Side-chain replacements in a nanobody designed against a pyridoxamine 5'-phosphate oxidase family protein

The target is a bacterial pyridoxamine 5'-phosphate oxidase family protein.

Target sequence: MASYFDSIPGHLASWIEAQPMFFVATAPSGDAGHVNLSPKGLDTFRIVDPGTVAYLDLVGSGAETIAHLRQNGRIVVMFCGFDQPRRILRIWGEGRALFPGDPQHSLLAGSFPEIPGSRSIIRVDIRKVGTSCGGGVPLMQMISDRDYLPAWAEKKGPDAMWEYQKENNARSLDGLPAMEFMTRQQLRSRVREGAWGSSGRVRQVR

Starting nanobody (VHH), numbered sequentially along the chain: DVQLQESGGGLVQAGGSLRLSCAASGSTSSIYRMGWWRQAPGKEREFVARITTKGVTLLADSVKGRFTISIDSAENTLALQMNRLKPEDTAVYYCFARARGFYWGQGTQVTVSS

The predicted pose of the binder on its target:
Amino acid sequence: MASYFDSIPGHLASWIEAQPMFFVATAPSGDAGHVNLSPKGLDTFRIVDPGTVAYLDLVGSGAETIAHLRQNGRIVVMFCGFDQPRRILRIWGEGRALFPGDPQHSLLAGSFPEIPGSRSIIRVDIRKVGTSCGGGVPLMQMISDRDYLPAWAEKKGPDAMWEYQKENNARSLDGLPAMEFMTRQQLRSRVREGAWGSSGRVRQVR
Amino acid sequence: DVQLQESGGGLVQAGGSLRLSCAASGSTSSIYRMGWWRQAPGKEREFVARITTKGVTLLADSVKGRFTISIDSAENTLALQMNRLKPEDTAVYYCFARARGFYWGQGTQVTVSS
């Protein structure tokens, strides 16, 4: 049986808080291009209030989500229950990528742990929450988070991470604009002030 | 490799107050957030409150305005101040920590008599 809500009810918020991972899907506008689906883990998901969720976006995956959100804002977040109770939960909403230097990024950043390699915060304004049975989802037991992405990001360091993102995250698989990049000079100025990747002031990223 | 020990549970009359504590030991520097869940007999475990390492809190609607969550990061001690207790608050209260996994205490009983 499917159930629908305009915001997150309290018992579903309780369930979400115990989930070790989630999935994010976005799509480009129009008839062309590829749908994106991404698994997300670590302690990166937050309920801000019953109508708003956010997650900490980490470098290492492609930037399709950011590109699609720039076009149309359409996003769904999905949780699967791998233990009791059986449940699939979807959150449909309007998503925005928030970068360091944006006041809304600063407001949300305190909700998240400091994880090496964070790129943005994706804020989702909820339009609909839905549940379904989850009867086909297998029972599984969490062993632990992997530390691969944070360790990889930490080992690279800020300069190499900026170069990596410039090389790999400026455009989506379909060539859609995703992230905009500052020069290293601009980035270093921001890093001294504690902002990562904020205020791309003097150069266009293409 | 995070161990959690709750204390401060007990019997209290409706309208009264209790303060729960949870001491964390082991790999405590890897903790991202801590909090409280509760379970009444025959019911699902339910979220009560959590706090991040930067002090950002989330409380269940059923306890907003009555419960306060705090952490003493120097002593790795989580606290839940519970005021204006109701019989519906009767449950075993579990401390939890989110680090590389989810870690739980053994629970402490809170009983609110009418």
């Amino acid at each position: 049986m499917a159930s629908y809500f305009d915001s997150i009810p309290g018992h579903l918020a309780s369930w979400i808080e115990a989930q070790p991972m989630f999935f994010v899907a976005t799509a480009p506008s129009g008839d062309a291009g590829h749908v994106n689906l991404s698994p997300k883990g670590l302690d990166t998901f937050r309920i801000v209030d019953p109508g708003t969720v956010a997650y900490l976006d980490l470098v290492g995956s492609g930037a399709e989500t950011i590109a699609h959100l720039r076009q149309n804002g359409r996003i769904v977040v999905m949780f699967c229950g791998f233990d009791q109770p059986r449940r699939i939960l979807r959150i449909w909403g309007e998503g925005r990528a928030l970068f360091p230097g944006d006041p809304q990024h600063s407001l949300l950043a305190g909700s998240f742990p400091e994880i090496p390699g964070s790129r943005s915060i994706i804020r989702v304004d909820i339009r609909k929450v839905g549940t379904s049975c989850g009867g086909g989802v297998p029972l599984m037991q969490m062993i632990s988070d992997r530390d691969y992405l944070p360790a990889w990001a930490e080992k690279k360091g800020p300069d190499a991470m900026w170069e990596y993102q410039k090389e790999n995250n400026a455009r989506s698989l379909d060539g859609l604009p995703a992230m905009e990049f500052m020069t290293r000079q601009q980035l270093r100025s921001r890093v001294r002030e504690g902002a990562w990747g904020s205020s791309g002031r003097v150069r266009q990223v293409r | 490799d995070v161990q959690l020990q709750e204390s401060g549970g007990g019997l209290v009359q409706a309208g009264g107050s209790l303060r729960l504590s949870c001491a964390a030991s082991g790999s405590t520097s890897s903790i991202y957030r801590m909090g409280w869940w509760r379970q009444a007999p025959g019911k699902e475990r339910e979220f009560v409150a959590r706090i991040t390492t930067k002090g950002v809190t989330l409380l269940a609607d059923s306890v907003k305005g009555r419960f306060t969550i705090s952490i003493d990061s120097a002593e790795n001690t989580l606290a839940l101040q519970m005021n204006r207790l109701k019989p519906e608050d009767t449950a075993v209260y579990y401390c939890f920590a989110r680090a590389r996994g989810f870690y739980w205490g053994q629970g402490t009983q809170v009983t609110v008599s009418s």

Every structure and binding outcome described here is a computational prediction, and none has been measured.

Round 1 applies T53->N + L58->Y to CDR2 of the starting design, and the variant is predicted to bind better. L58 rests against target E17, whereas Y58 lies on target I47, a plausible nonpolar partner for its ring. N53 grazes target P113, where T53 has no stable contact. Nearby, binder T52 and K54 gain hydrogen bonds to the backbone of target G110 and F112, respectively, and T52 settles against target S111. Neither replacement can be credited alone. Both enter the template, the best design so far, on which each new variant is built.

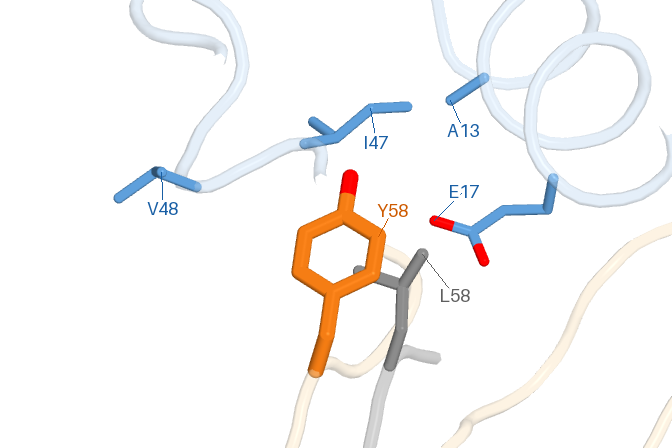
L58->Y beside target E17, I47 and V48, with the old side chain gray, the new one orange and target residues blue. Throughout, dashed lines are the polar contacts of just the one model drawn; the text goes by what most predictions agree on, which may be fewer bonds.

Round 2, Y58->E + R98->N, is predicted to be very harmful, and no reliable binding arrangement emerges. In the template, Y58 contacts target I47, while R98 in CDR3 hydrogen-bonds to the backbone of target L42, leans on D43 and forms a salt bridge with D145. Losing a ring and a positive charge while adding an acid probably suits this partly acidic surface poorly.

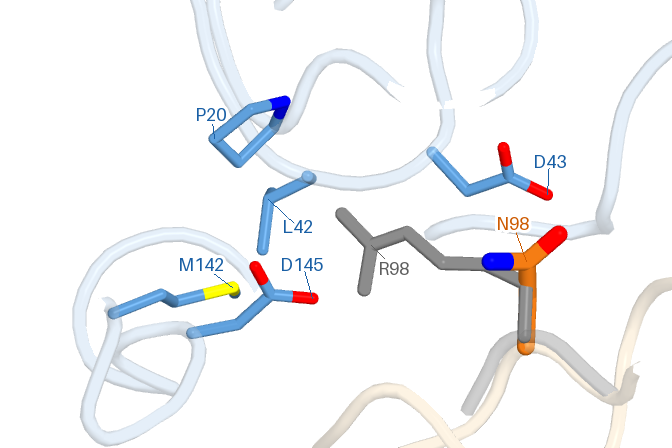
R98->N overlaid on the template's pose, near target L42, D43 and D145.

With F102->Q in round 3, the nanobody is predicted to bind worse. F102 in CDR3 covers target A18, P20 and M142. Glutamine keeps M142 and hydrogen-bonds to the A18 backbone but leaves P20. Binder R33 also loses its salt bridge to target E17, and Y58 its contact with target I47. The new hydrogen bond apparently cannot make up for a ring on this nonpolar patch.

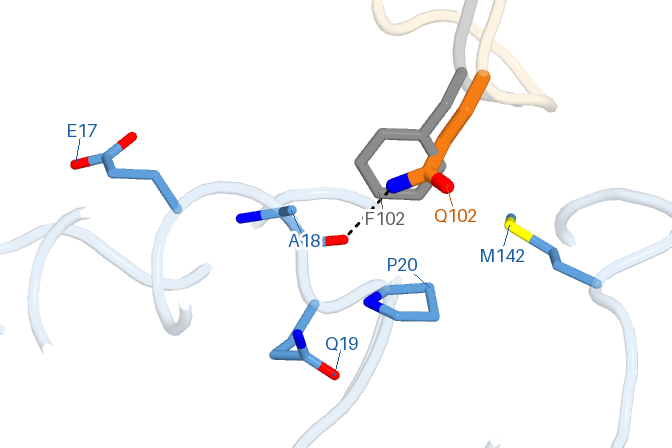
F102->Q with target A18, P20 and M142.

Round 4 combines T28->D + T52->V and is predicted to bind far worse, leaving the nanobody's placement uncertain. T28 in CDR1 has no lasting target contact, while T52 bonds to the backbone of target G110 and touches S111. Valine resembles threonine in shape but lacks its hydroxyl, a likely cause, although the added acid at position 28 may contribute.

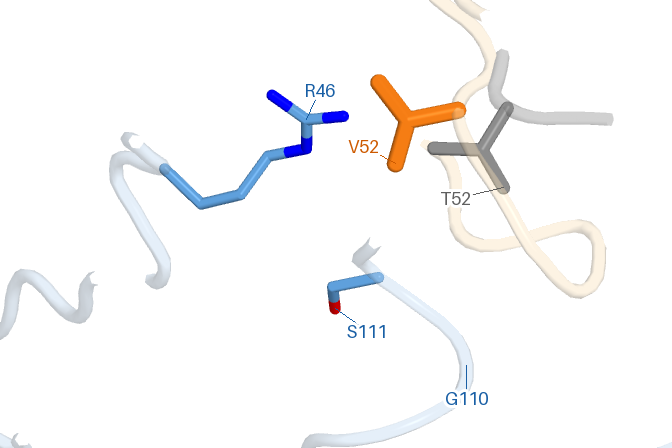
T52->V overlaid on the template's pose, near target R46, G110 and S111.

In round 5, N53->S + R100->N is predicted to be harmless but no improvement, so the template stays. Position 53 trades a glancing contact with target P113 for packing against target W196. In CDR3, N100 loses one hydrogen bond to target D145 but retains the one between the two backbones. That bond needs no particular side chain, which may explain the tolerance.

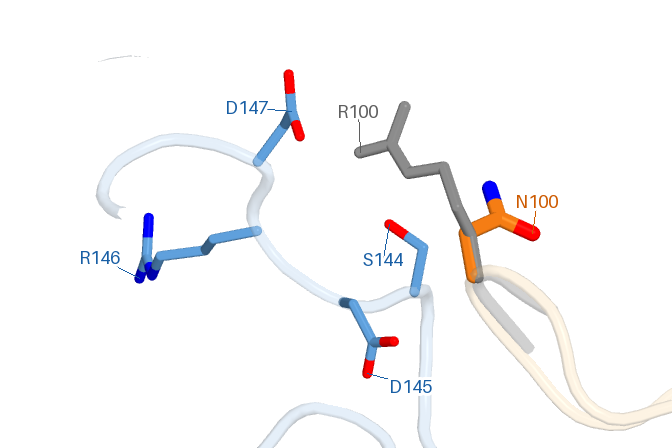
R100->N beside target S144, D145, R146 and D147.

The round 6 pair, R33->S + R100->S, is predicted to be very harmful and gives no dependable complex. R33 in CDR1 forms salt bridges with target E17 and D43 and bonds to the E17 backbone, while R100 holds the backbone of target D145. Since position 100 accepts asparagine in round 5, suspicion falls mainly on the loss of R33.

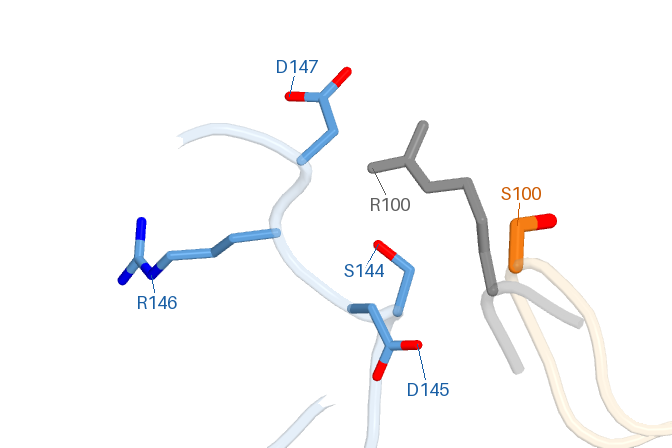
R100->S overlaid on the template's pose, near target S144, D145 and D147.

Round 7 makes R33->S alone, and this variant too is predicted to bind far worse, with no settled placement. Losing R33 is therefore enough to account for round 6. Serine is short and neutral, and presumably cannot span target E17 and D43. Bridging these acids seems to outweigh any repulsion between R33 and nearby target R46.

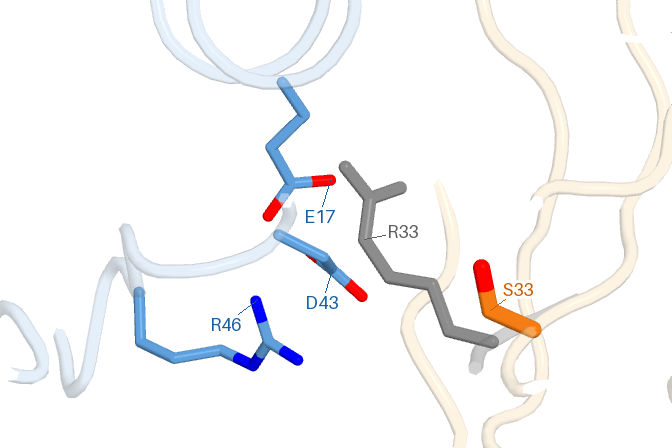
R33->S with target E17, D43 and R46.

R98->Q, in round 8, is predicted to be very harmful, and the complex cannot be modelled with confidence. Glutamine could in principle supply a hydrogen bond like that from R98 to the backbone of target L42, but it cannot form the salt bridge with target D145. Arginine's charge and reach both appear useful here.

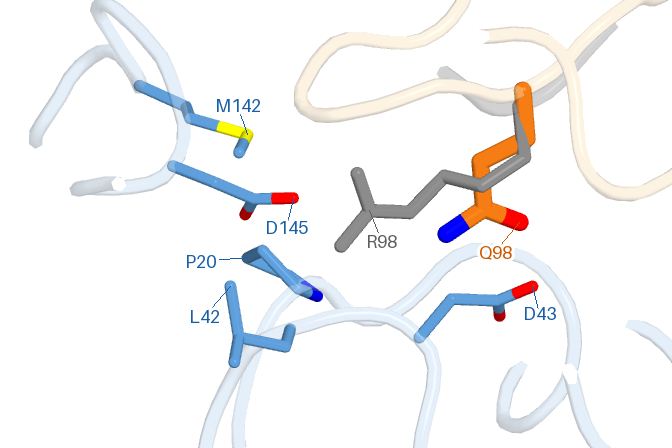
R98->Q overlaid on the template's pose, near target L42, D43 and D145.

Round 9 introduces N53->S + F102->N, and the result is predicted to bind worse. S53 gives up the faint contact with target P113. N102 only brushes target A18 and M142 and leaves P20, all of which phenylalanine covers, and binder R33 again loses its salt bridge to target E17. The resemblance to round 3 suggests that the small polar residue at 102 is chiefly responsible.

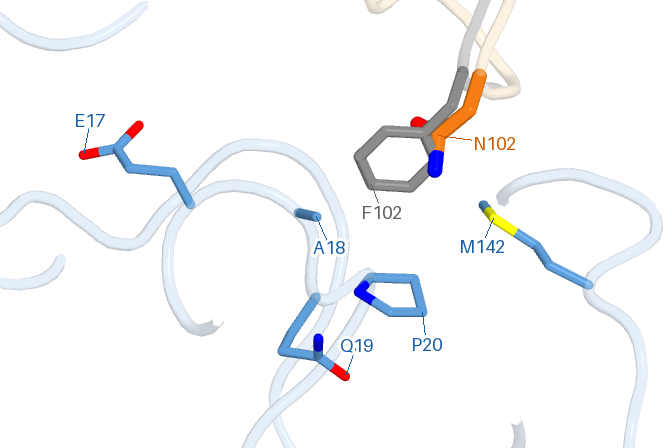
F102->N with target A18, P20 and M142.

In round 10, G26->R + T57->P is predicted to be helpful. Neither position 26 in CDR1 nor 57 in CDR2 holds a steady target contact before or after, and binder R100 loses one hydrogen bond to target D145, so the contacts do not explain the gain. Proline might stiffen CDR2, but that is conjecture. Both replacements join the template.

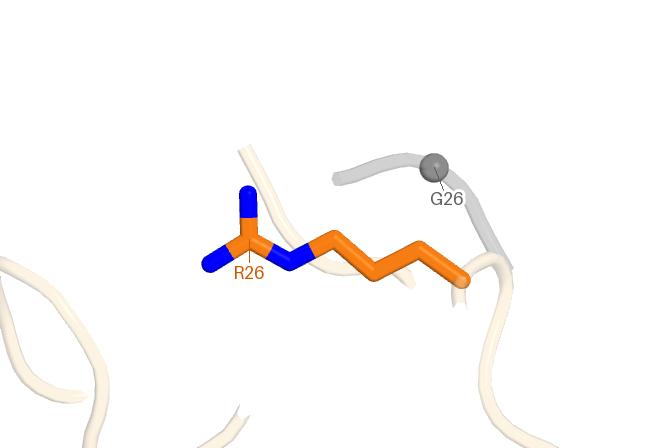
G26->R with the old binder overlaid on the new pose and no target residue close enough to draw.

Round 11 tests T52->R, which is predicted to be very harmful and yields no trustworthy arrangement. Threonine sits against target S111 and bonds to the G110 backbone. Arginine is probably too long for this close approach, and it would bring a positive charge toward target R46.

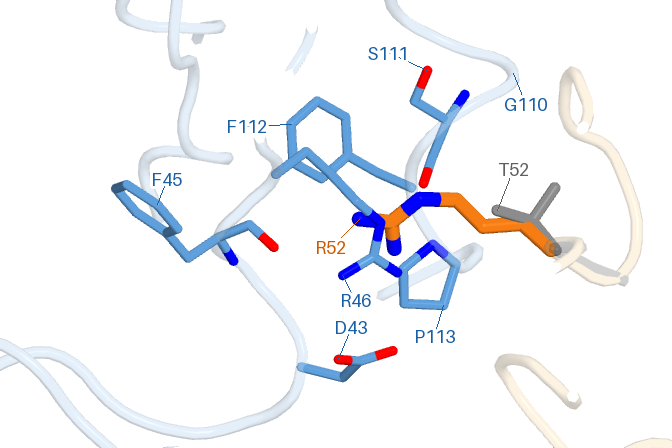
T52->R overlaid on the template's pose, near target R46, G110, S111 and P113.

The variant of round 12, R50->P + R98->L, is predicted to bind far worse and cannot be placed reliably. Leucine removes the charge with which R98 pairs with target D145, echoing round 8. R50 in CDR2 merely lies near the like charge of target R46 in this template, but proline could distort the binder's backbone there.

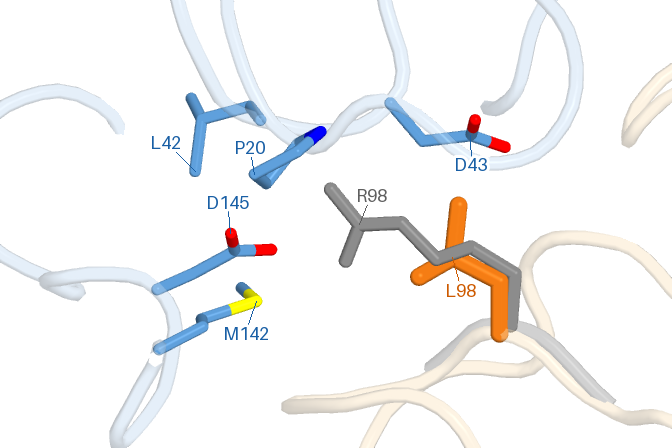
R98->L overlaid on the template's pose, near target L42, D43 and D145.

Round 13, R33->L + F102->W, is predicted to be very harmful, with no well-defined complex. Leucine cannot reproduce the salt bridges from R33 to target E17 and D43, which by analogy with round 7 may suffice. Whether tryptophan could replace phenylalanine on target A18, Q19, P20 and M142 remains unresolved.

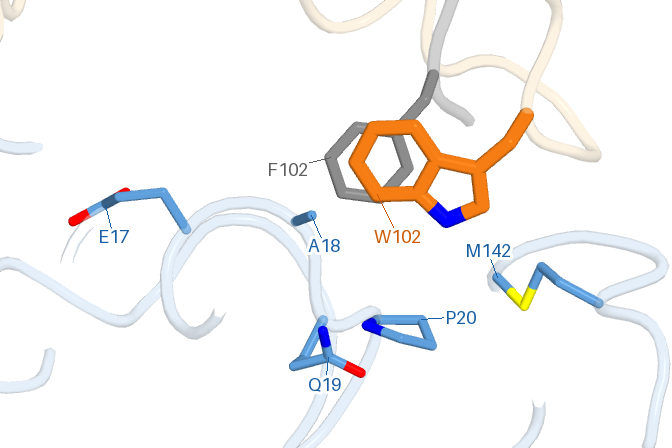
F102->W with target A18, Q19, P20 and M142.

With Y32->R in round 14, the nanobody is predicted to bind better. Y32 in CDR1 lies against target D43 and P113. Arginine keeps both contacts, reaches target L42 and adds a salt bridge to target D145, which binder R98 also engages. Its long chain seems to preserve the packing while delivering a complementary charge. R32 is carried into the template.

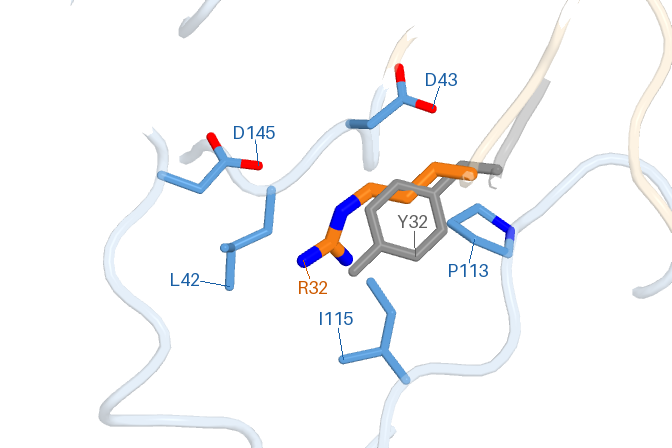
Y32->R with target L42, D43, P113 and D145.

Round 15 pairs R50->L + T52->I and is predicted to bind far worse, without a credible docking position. In the current template, R50 forms a salt bridge with target E17 and bonds to the backbone of target I47, while T52 bonds to that of target G110. Hydrocarbon side chains can make none of these polar links, though the two effects cannot be separated.

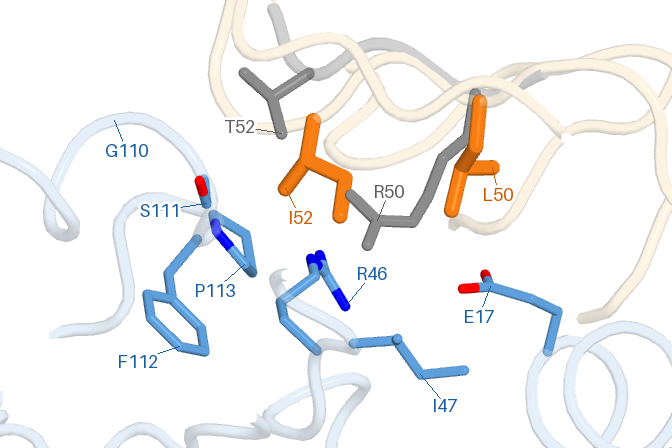
R50->L + T52->I overlaid on the template's pose, near target E17, I47, G110 and S111.

F102->Y is predicted to be harmful in round 16. Tyrosine stays on target A18 and gains a hydrogen bond to the backbone of target E17, but gives up P20 and M142. Binder R50 also loses its bond to target I47. Satisfying the hydroxyl may draw the ring off the nonpolar patch.

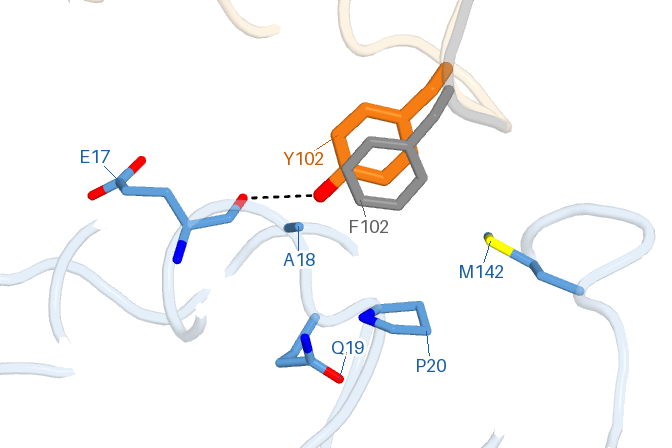
F102->Y with target E17, A18, P20 and M142.

In round 17, the R33->D + R100->S variant is predicted to bind far worse, and its position on the target is indeterminate. Aspartate puts a negative charge where R33 bridges target E17 and D43, probably turning attraction into repulsion. R100 now contacts target D145 only backbone to backbone, so its replacement likely matters less.

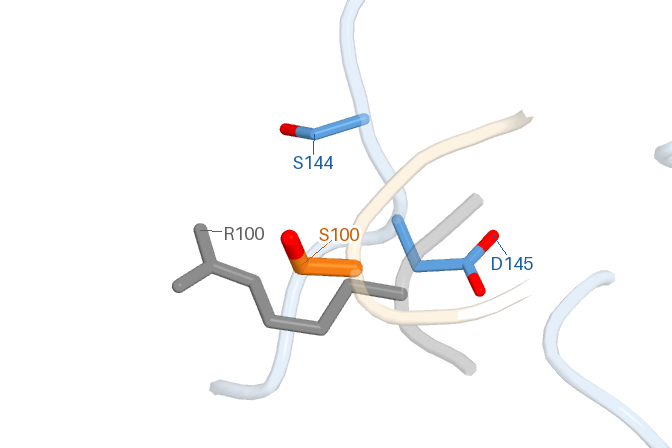
R100->S beside target S144 and D145.

Round 18 makes R50->Y + R98->H, a pair predicted to be very harmful, and no convincing complex results. R50 pairs with target E17 and R98 with target D145. Neither tyrosine nor the shorter, mostly neutral histidine is likely to sustain those salt bridges. Given round 8, the loss of R98 may be sufficient.

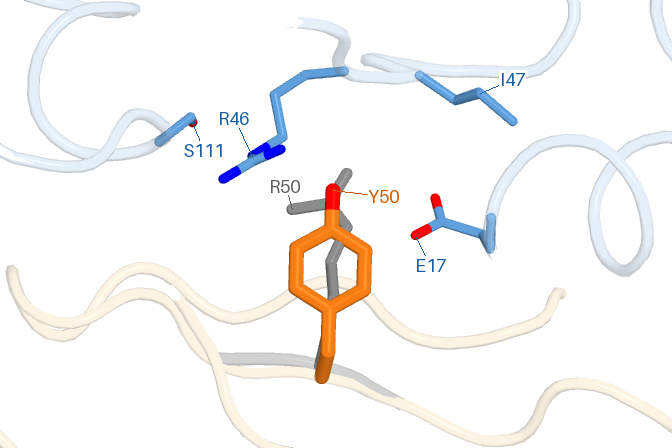
R50->Y overlaid on the template's pose, near target E17, R46 and I47.

The best design is that of round 14, carrying G26->R + Y32->R + T53->N + T57->P + L58->Y, and it is predicted to bind far better than the start, with a confidently modelled interface.

Final sequence: DVQLQESGGGLVQAGGSLRLSCAASRSTSSIRRMGWWRQAPGKEREFVARITNKGVPYLADSVKGRFTISIDSAENTLALQMNRLKPEDTAVYYCFARARGFYWGQGTQVTVSS

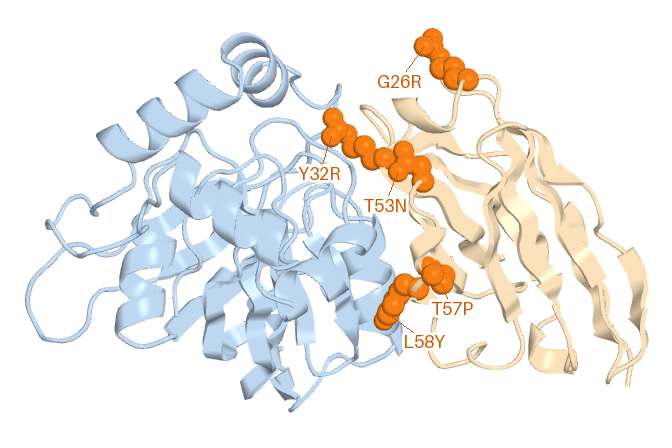
The whole final complex, with the target pale blue, the binder pale orange and side chains that differ from the start as orange spheres.

The predictions favor arginines at binder positions 32, 33 and 98, facing the target acids E17, D43 and D145, and each is supported by a single replacement. They also favor phenylalanine at 102 over target A18, P20 and M142, and a compact hydrogen-bonding threonine at 52 beside target G110 and S111. Binder R50 and Y58, which meet target E17 and I47, look worth keeping, although they change only in pairs. Binder W37 and F47 on the target helix around S14 and E17, K54 at target E114 and V56 at target G110 and S111 complete the modelled interface but are untested. Positions 53 and 100 appear more tolerant. The predictions argue against removing or reversing the charge at 33, neutralizing 98, placing a bulky residue at 52, or trading the nonpolar packing at 102 for a hydrogen bond.